# Reading the interface between an antibody Fv and DNA polymerase subunit beta

The target was DNA polymerase subunit beta from a Candidatus Bathyarchaeota archaeon, possibly a single domain of it.

Target sequence: MSKLVRDWRFWCEAIAKAAGEILGSCRVYVFGSVVKGRVTGGSDVDVLIVANQLPRNFRVRGKLKADIEEAANLPLYHPFEIHLATGKEVEENPIYREAVNSGVALPVRKVEK

Starting Fv (heavy chain H: and light chain L:, each numbered sequentially; target residues take no prefix): VH: EVQLVESGGGLVQPGGSLRLSCAASEFSIRSSSMSWVRQAPGKGLEWVSVIYPRGYTYYADSVKGRFTISRDNSKNTLYLQMNSLRAEDTGVYYCARNWLLTFDYWGQGTLVTVSS VL: DIQMTQSPSSLSASVGDRVTITCQASQDILKFLNWYQQKPGKAPKLLIFDASTLQTGVPSRFSASGSGTDFTFTISSLQPEDIATYYCHQSFEEPQTFGQGTRLEIK

This is the structural model for those sequences.
């Protein structure tokens, strides 16, 4: 089991901090097998970041994900699957609805000077 | 503690223009979502506009094309440029910080009166 | 756009009474609903977010519940300082919208 997966709380909190700095106002949820204690050899740690407004352009959204990974100091290869979604996209996606309803909500730290 | 101080309100004729300012302290507006919310006399709250850290903006339909939200990160100040003002734009204008998909800090507001 | 409908529009109650205000969204908004208190002449103040979570420093007599389209806000034992207008607010999508407000008075 990857050291990153074992320490997922620490890394997901770093992702949440980075998301708050980059997106402003958002909520962050951890979901998937790691939260349920069903870690396997192919396990990912799924992180849902919910924000009011996100760019529609998939390349711009991909850059936002990359910026968040960089600000969280994640290595190039890591097991964290970062999902960006609006509230509407969450409502339309049963997996994201489950993450909001049953996932682990993380604190998003306020931005300071 | 976080403080938000609005200014620039006043009396203006229909069709006129006004620019509101909101000076922020104890946090950086560069990395925050910031909104304007207004309240007509004796009425409820109406969200007006938001600017996100990456510069995306959104407007209520009632102000689209007439109002422009902007910021000056070097002055840590949020602005609302209001053009083509109408009587229904009369109200108290609050700036507010977005946090956890809420409005967690509000200024005390600045009054805009649009009247002949 | 998502419409938020509050009931009642106004209400009078005695000190110590249990007060209930409801908010209905025109579509499913999950738990992305917040409650604000606005005292006369003041800016609104966040009381409750994420449908049911109390903001730091908010007295425990305030509570709320709900998800989807139907939400409830409760003051368990009304105090004189609770005279205010209360608003629900959806943060599910832009444009963000508020209920029309519920004005609460003491008998």
């Amino acid at each position: 089991m990857s050291k990153l997966v074992r320490d997922w709380r620490f890394w997901c909190e770093a992702i949440a901090k980075a998301a708050g700095e980059i997106l402003g106002s958002c909520r962050v949820y951890v979901f998937g097998s790691v939260v349920k204690g069903r870690v396997t050899g192919g396990s990912d740690v799924d992180v849902l970041i919910v924000a009011n407004q996100l760019p529609r352009n998939f390349r711009v959204r991909g850059k936002l994900k990359a910026d968040i990974e960089e600000a969280a100091n994640l290595p190039l290869y890591h097991p964290f699957e970062i999902h960006l979604a609006t509230g509407k996209e969450v409502e339309e996606n049963p997996i994201y609805r489950e993450a909001v309803n049953s996932g682990v909500a993380l604190p998003v730290r306020k931005v300071e000077k | 503690e976080v403080q938000l101080v609005e200014s620039g309100g006043g009396l203006v004729q229909p069709g006129g223009s006004l620019r509101l300012s909101c000076a922020a302290s104890e946090f950086s507006i560069r990395s925050s979502s910031m909104s304007w919310v207004r309240q007509a006399p004796g009425k409820g709250l109406e969200w007006v506009s938001v600017i996100y850290p990456r510069g995306y903006t959104y407007y209520a339909d009632s102000v689209k094309g007439r109002f422009t939200i902007s910021r000056d990160n070097s002055k840590n100040t949020l602005y609302l440029q209001m053009n083509s003002l109408r009587a229904e734009d009369t109200g108290v204008y609050y700036c507010a910080r977005n946090w956890l998909l809420t409005f967690d800090y509000w200024g005390q507001g600045t009054l805009v009166t649009v009247s002949s | 756009d998502i419409q938020m409908t509050q009931s009642p529009s106004s209400l009078s109650a005695s000190v110590g009474d249990r007060v209930t205000i409801t908010c209905q969204a025109s579509q499913d908004i999950l738990k992305f609903l917040n409650w604000y208190q606005q005292k006369p002449g003041k800016a609104p103040k966040l009381l409750i977010f994420d449908a049911s979570t109390l903001q730091t420093g908010v007295p425990s007599r305030f509570s709320a519940s709900g998800s989807g389209t139907d939400f409830t806000f409760t003051i368990s034992s009304l105090q004189p300082e609770d005279i205010a207008t209360y608003y629900c607010h959806q943060s599910f999508e832009e444009p963000q919208t508020f209920g029309q407000g519920t004005r609460l008075e003491i008998k």

Every structure and binding effect described here is a computational prediction, not a measurement.

## 1. H:R54E

The first mutant reversed a charge in CDR-H2. In the parent, the best design so far, H:R54 lay against L64 on a target helix and formed a salt bridge with D67.

For this binder, H:R54E was predicted to hinder binding severely. The mutant had no reliable docked structure. Glutamate would replace an attraction to D67 with a repulsion, which probably explained the loss.

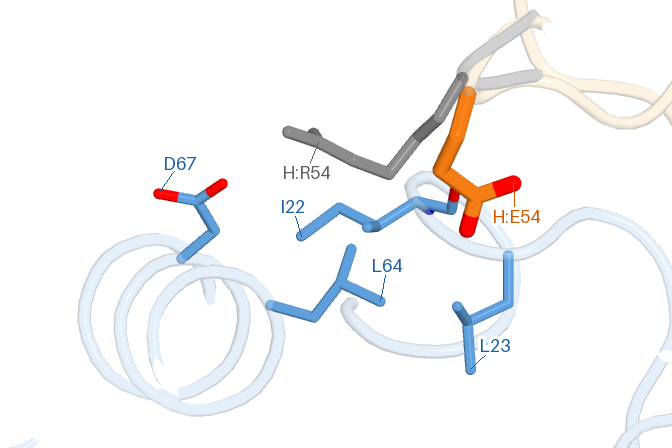
H:R54E laid onto the parent's pose near I22, L23, L64 and D67, with the old side chain gray, the new one orange and the target's residues blue. Dashes in these pictures mark polar contacts in a single prediction; only those that persist from model to model count as bonds in the text.

## 2. H:Y56F, H:N98E and H:L100G

H:Y56 in CDR-H2 rested on P55. In CDR-H3, H:N98 grazed S25, while H:L100 packed against V108 and hydrogen-bonded through its backbone to S25 and R27.

The three together gave a much worse predicted binder, which could not be placed on the target with confidence. Glycine may have loosened CDR-H3, and glutamate may have been a costly charge to hold beside the interface. Neither these effects nor the loss of the tyrosine hydroxyl could be blamed individually.

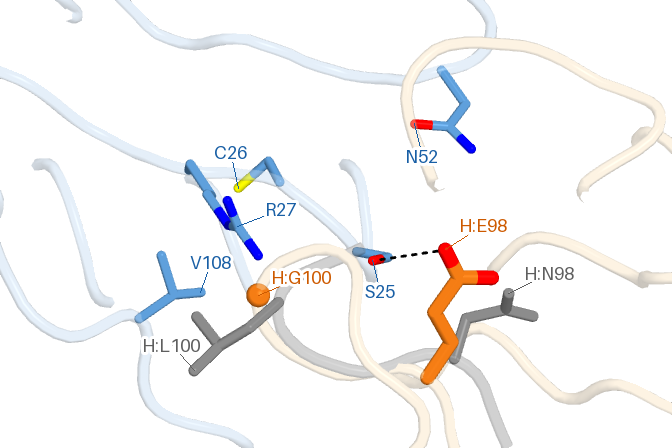
H:L100G and H:N98E, shown with target residues S25, C26, R27, N52 and V108.

## 3. H:N98K

This mutant changed H:N98 alone, putting a long, positive side chain where asparagine had only brushed S25.

The H:N98K variant was expected to bind the target far worse, and its pose was too uncertain to read. One slight contact did not explain so large an effect. The asparagine may have supported the shape of CDR-H3, or occupied a space unsuited to long, charged residues.

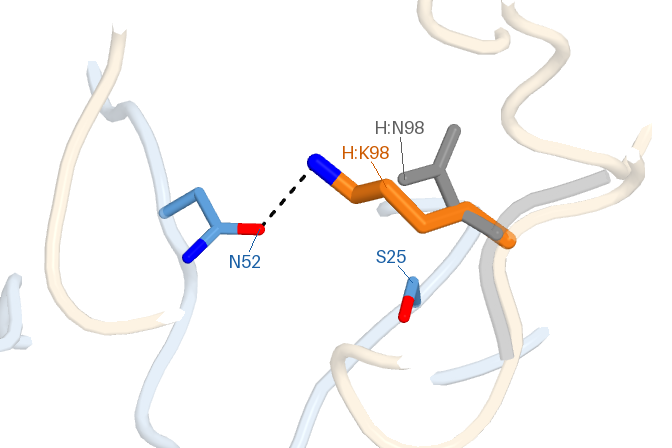
H:N98K, shown with target residues S25 and N52.

## 4. H:F27E

H:F27 in CDR-H1 made glancing contact with V111 and K113, at the target's C-terminal end. The mutation exchanged its ring for an acid.

H:F27E was essentially binding-neutral in the prediction, and the parent was retained. The glutamate found no lasting partner, even with K113 in the neighborhood. The ring had apparently contributed little to the interface.

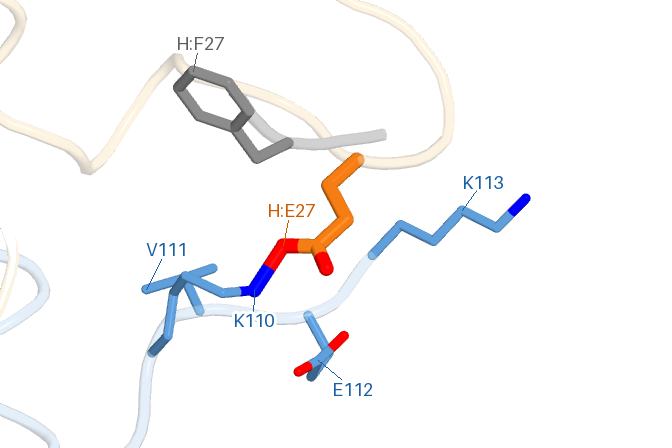
H:F27E, shown with the target stretch K110, V111, E112 and K113.

## 5. H:Y52Q

H:Y52 in CDR-H2 packed against Q53 in a target loop. Glutamine offered a slimmer, more flexible side chain ending in an amide.

H:Y52Q made a far better predicted binder and became the parent. The glutamine hydrogen-bonded to the backbone of Q53. Nearby, H:R54 gained packing against D67, although it also approached the like-charged K63, and farther away L:L30 picked up V100. An exposed loop backbone offers polar groups that an amide can satisfy, so the new bond, perhaps with a closer seating of CDR-H2, was the likely source of the gain.

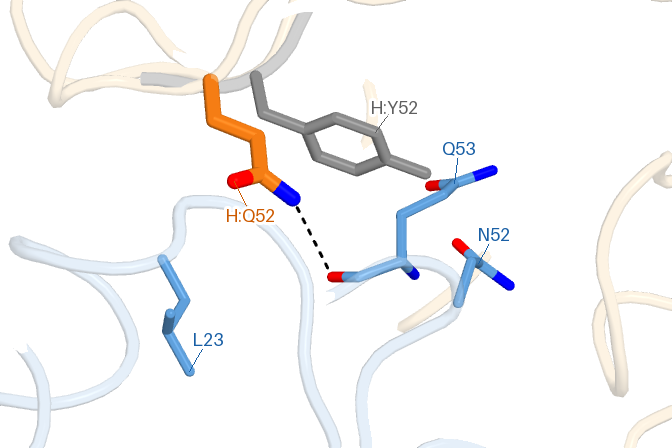
H:Y52Q, shown with target residues L23, N52 and Q53.

## 6. H:Y105H

H:Y105, at the end of CDR-H3, had no persistent contact with the target. Histidine put a smaller, more polar ring there.

The H:Y105H variant was predicted to bind about equally and was not kept. The histidine just reached K110, while L:F49 stopped packing against R27. Both changes seemed too peripheral to matter.

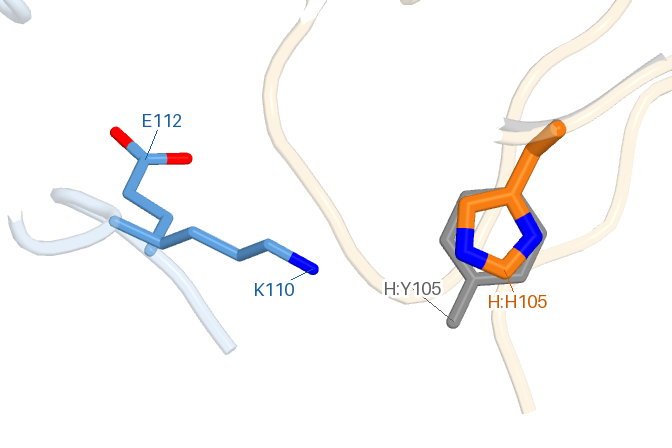
H:Y105H, shown with target residues K110 and E112.

## 7. H:S28T

H:S28 in CDR-H1 also lacked a regular partner on the target. Threonine kept its hydroxyl and added a methyl group.

For this binder, H:S28T was computed to be binding-neutral, so the parent stood. The threonine likewise stayed clear of the target. H:W99 gained a hydrogen bond to the V108 backbone and L:F49 lost its packing on R27, a reminder that modelled contacts can shift far from a mutation with little consequence.

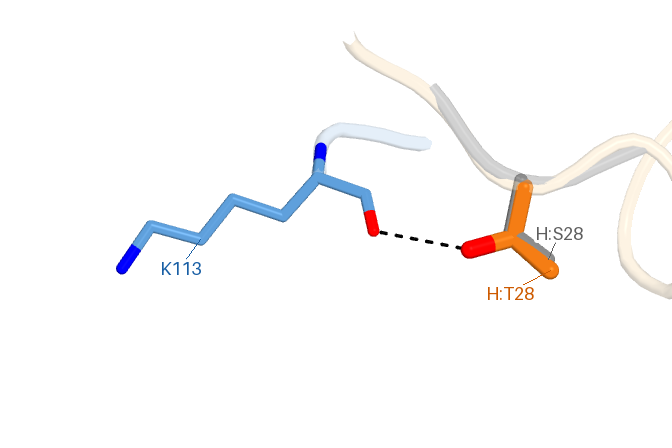
H:S28T, shown with target residue K113.

## 8. H:L100N

In the current parent, H:L100 bonded to S25 through its backbone and laid its side chain against V108. Asparagine was similar in size but polar.

H:L100N brought no real change in predicted binding and was set aside. The V108 packing disappeared, but the backbone now bonded to R27 as well as S25. H:W99 gained a hydrogen bond to the V108 backbone and L:N34 one to R27, while L:S91 lost its bond to N52 and L:F49 its packing on R27. Gains and losses plausibly cancelled, suggesting that this position did not require a hydrophobic side chain.

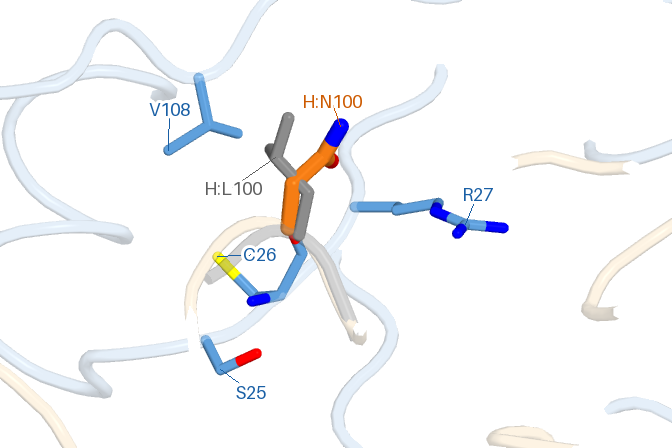
H:L100N, shown with target residues S25, C26, R27 and V108.

## 9. L:F92L

L:F92 in CDR-L3 packed on G87 and E91 of a target helix and shared a backbone-to-backbone hydrogen bond with G87. Leucine was smaller but still hydrophobic.

The L:F92L variant was expected to bind the target better and became the parent. Leucine preserved those contacts, and the differences appeared elsewhere. L:E93 packed on K88, L:E94 hydrogen-bonded to Q53, and the H:W99 backbone bonded to S25, while packing was lost between L:F49 and R27 and between L:Q96 and N52. In this setting, the smaller side chain may have let neighboring residues settle against the target.

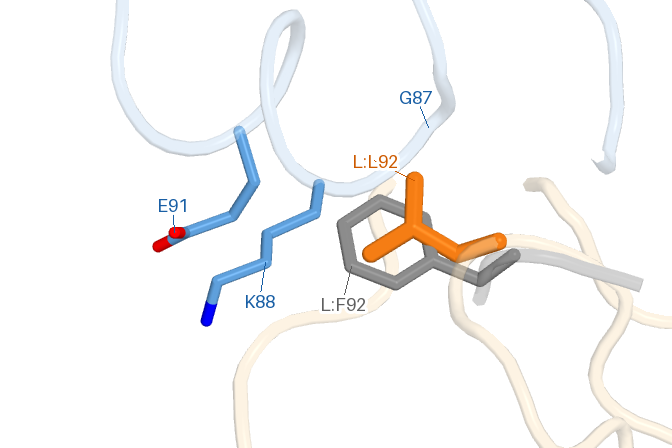
L:F92L, shown with target residues G87, K88 and E91.

## 10. H:F27A

By now H:F27 had no consistent target contact. Alanine cut its side chain back to a methyl group.

H:F27A was predicted to leave binding about where it was, and it was not carried forward. Alanine made no steady contact either. Together with the glutamate mutant, this suggested that the interface was indifferent to the position, although the ring could still matter for the antibody's own fold.

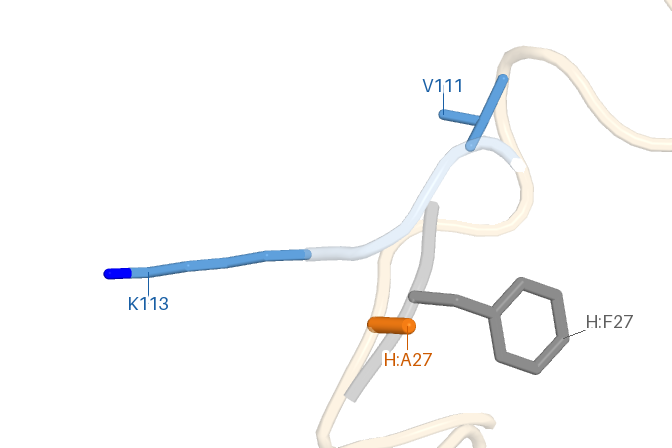
H:F27A, shown with target residues V111 and K113.

## 11. H:P53Q

H:P53 in CDR-H2 nestled against I22, L23 and G24, where a target helix ends in a loop. Glutamine was longer, polar and less constrained.

H:P53Q yielded a far worse binder in the prediction. Glutamine hydrogen-bonded to the E21 backbone but gave up the proline's packing. H:S33 lost its bond to the L23 backbone and its packing on G24, and H:R54 shifted its packing from D67 to L64. A new salt bridge from H:R97 to E112 and a backbone bond from H:L100 to R27 did not compensate. The compact, rigid proline probably both fitted the helix end and kept its neighbors in position.

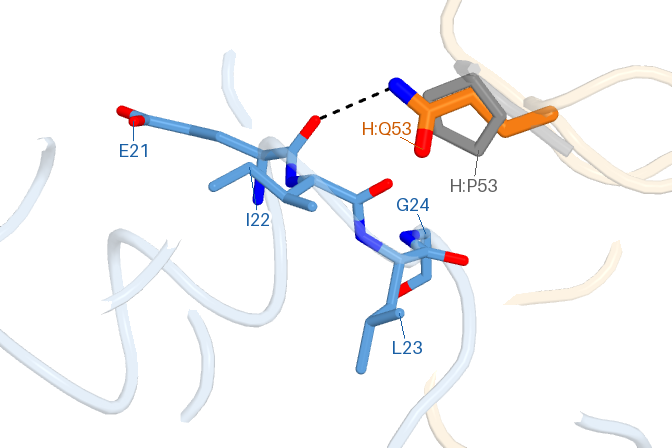
H:P53Q, shown with target residues E21, I22, L23 and G24.

## 12. H:V50I, H:N98V and L:F49Y

All three original residues touched the target only lightly: H:V50 in CDR-H2 at Q53, H:N98 at G24 and S25, and the framework residue L:F49 at R27.

This variant was predicted to bind worse, and the parent was kept. H:I50 and L:Y49 remained marginal contacts. H:V98 packed on S25 and H:L101 gained N52, but the H:W99 backbone lost its bond to S25. A disturbance of CDR-H3 would fit the earlier mutants at H:N98, though the valine was not tested alone.

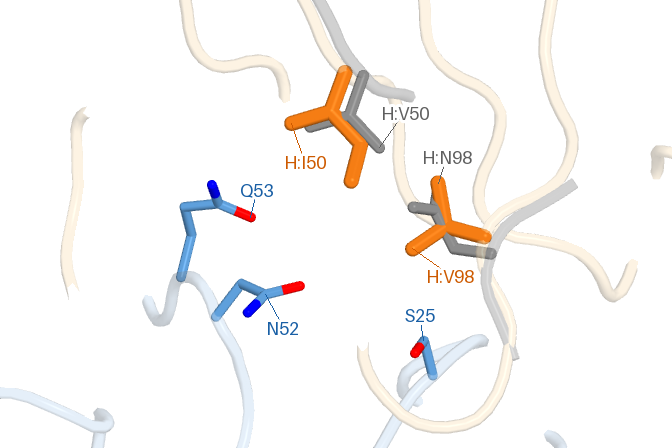
H:N98V and H:V50I, shown with target residues S25, N52 and Q53.

## 13. H:S32M

H:S32 in CDR-H1 skimmed G24. Methionine supplied a longer, nonpolar side chain.

For this binder, H:S32M was modelled as binding-neutral and was not adopted. Methionine reached over to pack on K110, while H:S33 lost its packing on G24. One modest contact seemed to have been traded for another.

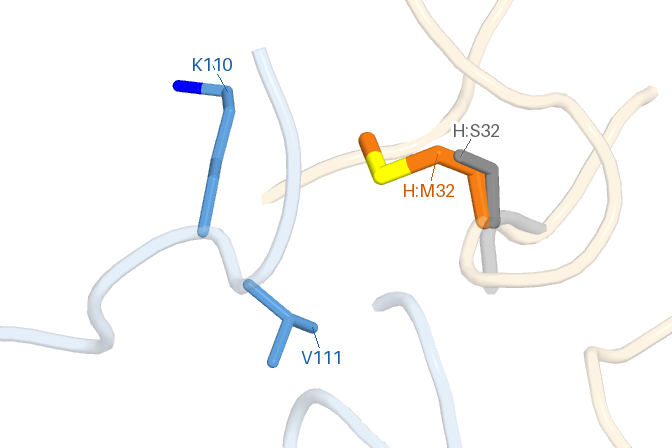
H:S32M, shown with target residues K110 and V111.

## 14. H:L100Q, L:L92F and L:E93F

H:L100 packed on R27 and V108, with its backbone bonded to S25. L:L92, here returned to phenylalanine, packed on G87 and E91 and shared a backbone bond with G87. L:E93 leaned on K88.

The combination gave a better predicted binder and became the parent. H:Q100 kept the S25 bond and V108 packing, and added hydrogen bonds to R27 and the V108 backbone. L:F92 lost the G87 bond but extended its packing to V90. L:F93 covered G87, K88 and E91, with its backbone bonded to N52.

Elsewhere, H:S32 hydrogen-bonded to K110, and L:F32 packed on R27 and Y29. The bonds from H:W99 to S25 and from L:E94 to Q53 were lost, as was the packing of L:D50 on R27. Glutamine's greater reach than asparagine, or the aromatic cover over the helix, may have helped, but no single mutation could be credited. In particular, this did not show that phenylalanine outperformed leucine at L:92.

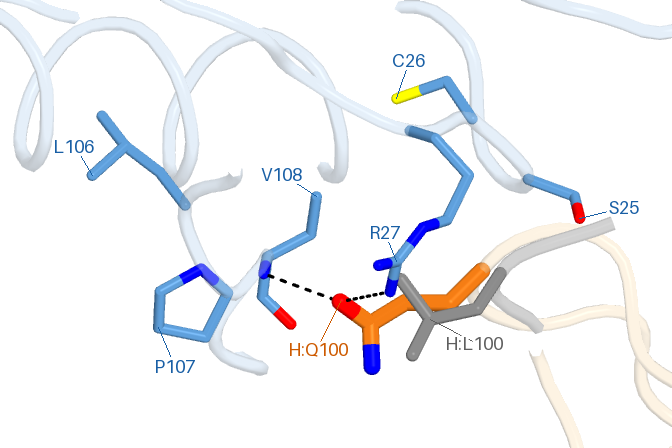
H:L100Q, shown with target residues S25, C26, R27, L106, P107 and V108.

## 15. H:S33K, H:R97W and L:E94Y

H:S33 in CDR-H1 hydrogen-bonded to the backbone of L23 and S25. H:R97 in CDR-H3 packed on K110 despite their like charges, and L:E94 in CDR-L3 rested on Q53.

This variant was expected to bind far worse, and no dependable pose emerged. Lysine would struggle to reproduce serine's short-range bonds, and the two larger rings may have caused crowding. Any benefit from removing the positive charge beside K110 could not be judged within this combination.

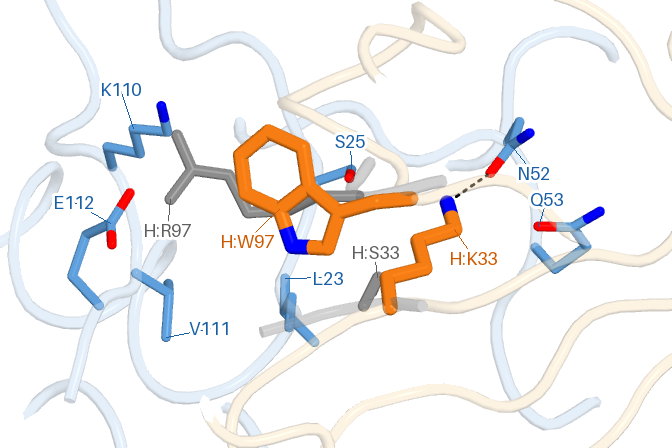
H:S33K and H:R97W, shown with target residues L23, S25, N52, Q53, K110, V111 and E112.

## 16. H:Y58F

H:Y58 in CDR-H2 lay against Q53 and L54. Phenylalanine removed only its hydroxyl.

H:Y58F was predicted to be binding-neutral, leaving the parent in place. The ring kept its contacts and added P55, while hydrogen bonds were lost between H:S32 and K110 and between the H:Q100 backbone and S25. The ring, rather than the hydroxyl, seemed to do the work here.

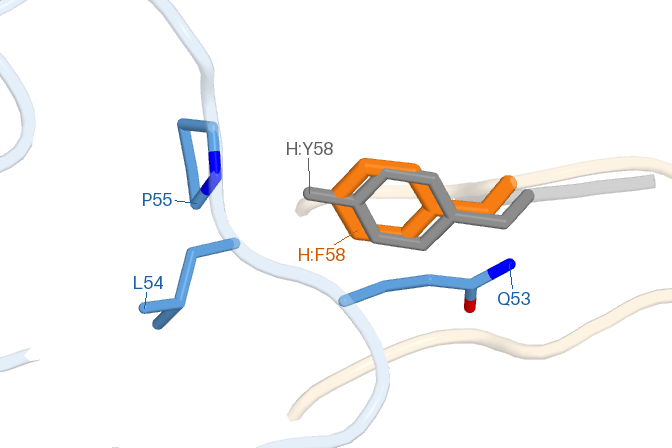
H:Y58F, shown with target residues Q53, L54 and P55.

## What this target wants from a binder

The best design was mutant 14, which differed from the start by H:Y52Q, H:L100Q and L:E93F. It had a confidently modelled interface and far better predicted binding than the starting Fv.

Final sequence: VH: EVQLVESGGGLVQPGGSLRLSCAASEFSIRSSSMSWVRQAPGKGLEWVSVIQPRGYTYYADSVKGRFTISRDNSKNTLYLQMNSLRAEDTGVYYCARNWQLTFDYWGQGTLVTVSS VL: DIQMTQSPSSLSASVGDRVTITCQASQDILKFLNWYQQKPGKAPKLLIFDASTLQTGVPSRFSASGSGTDFTFTISSLQPEDIATYYCHQSFFEPQTFGQGTRLEIK

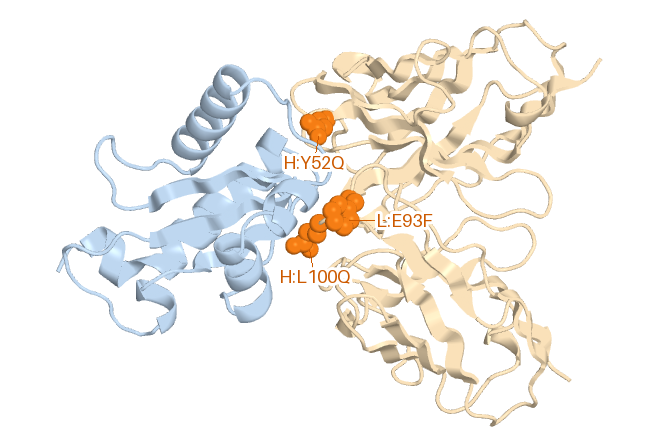
The final complex, with the target pale blue, the binder pale orange and the side chains that differ from the start as orange spheres.

In CDR-H2, the predictions favored an amide at H:52 to bond with the Q53 backbone, proline at H:53 against I22 to G24, and arginine at H:54 opposite D67. Either tyrosine or phenylalanine served at H:58.

The target's L23 to R27 stretch was held by the small H:S33 and the backbone of H:Q100 and H:L101, with L:D50 countering the charge of R27. H:W99 covered V108 to K110, and H:100 accepted a polar amide. On the light chain, the best design placed hydrophobic rings at L:92 and L:93 against the helix from G87 to E91, and L:F32 against R27, Y29, V50 and V100. Several of these preferences rested on modelled contacts or combined mutations alone.

The predictions argued against an acid facing D67, glutamine in place of H:P53, and replacing H:N98, particularly with lysine. The changes tried at H:27, H:28, H:32 and H:105 offered little. Overall, they favored satisfying the target's exposed backbone while preserving the close fit around it.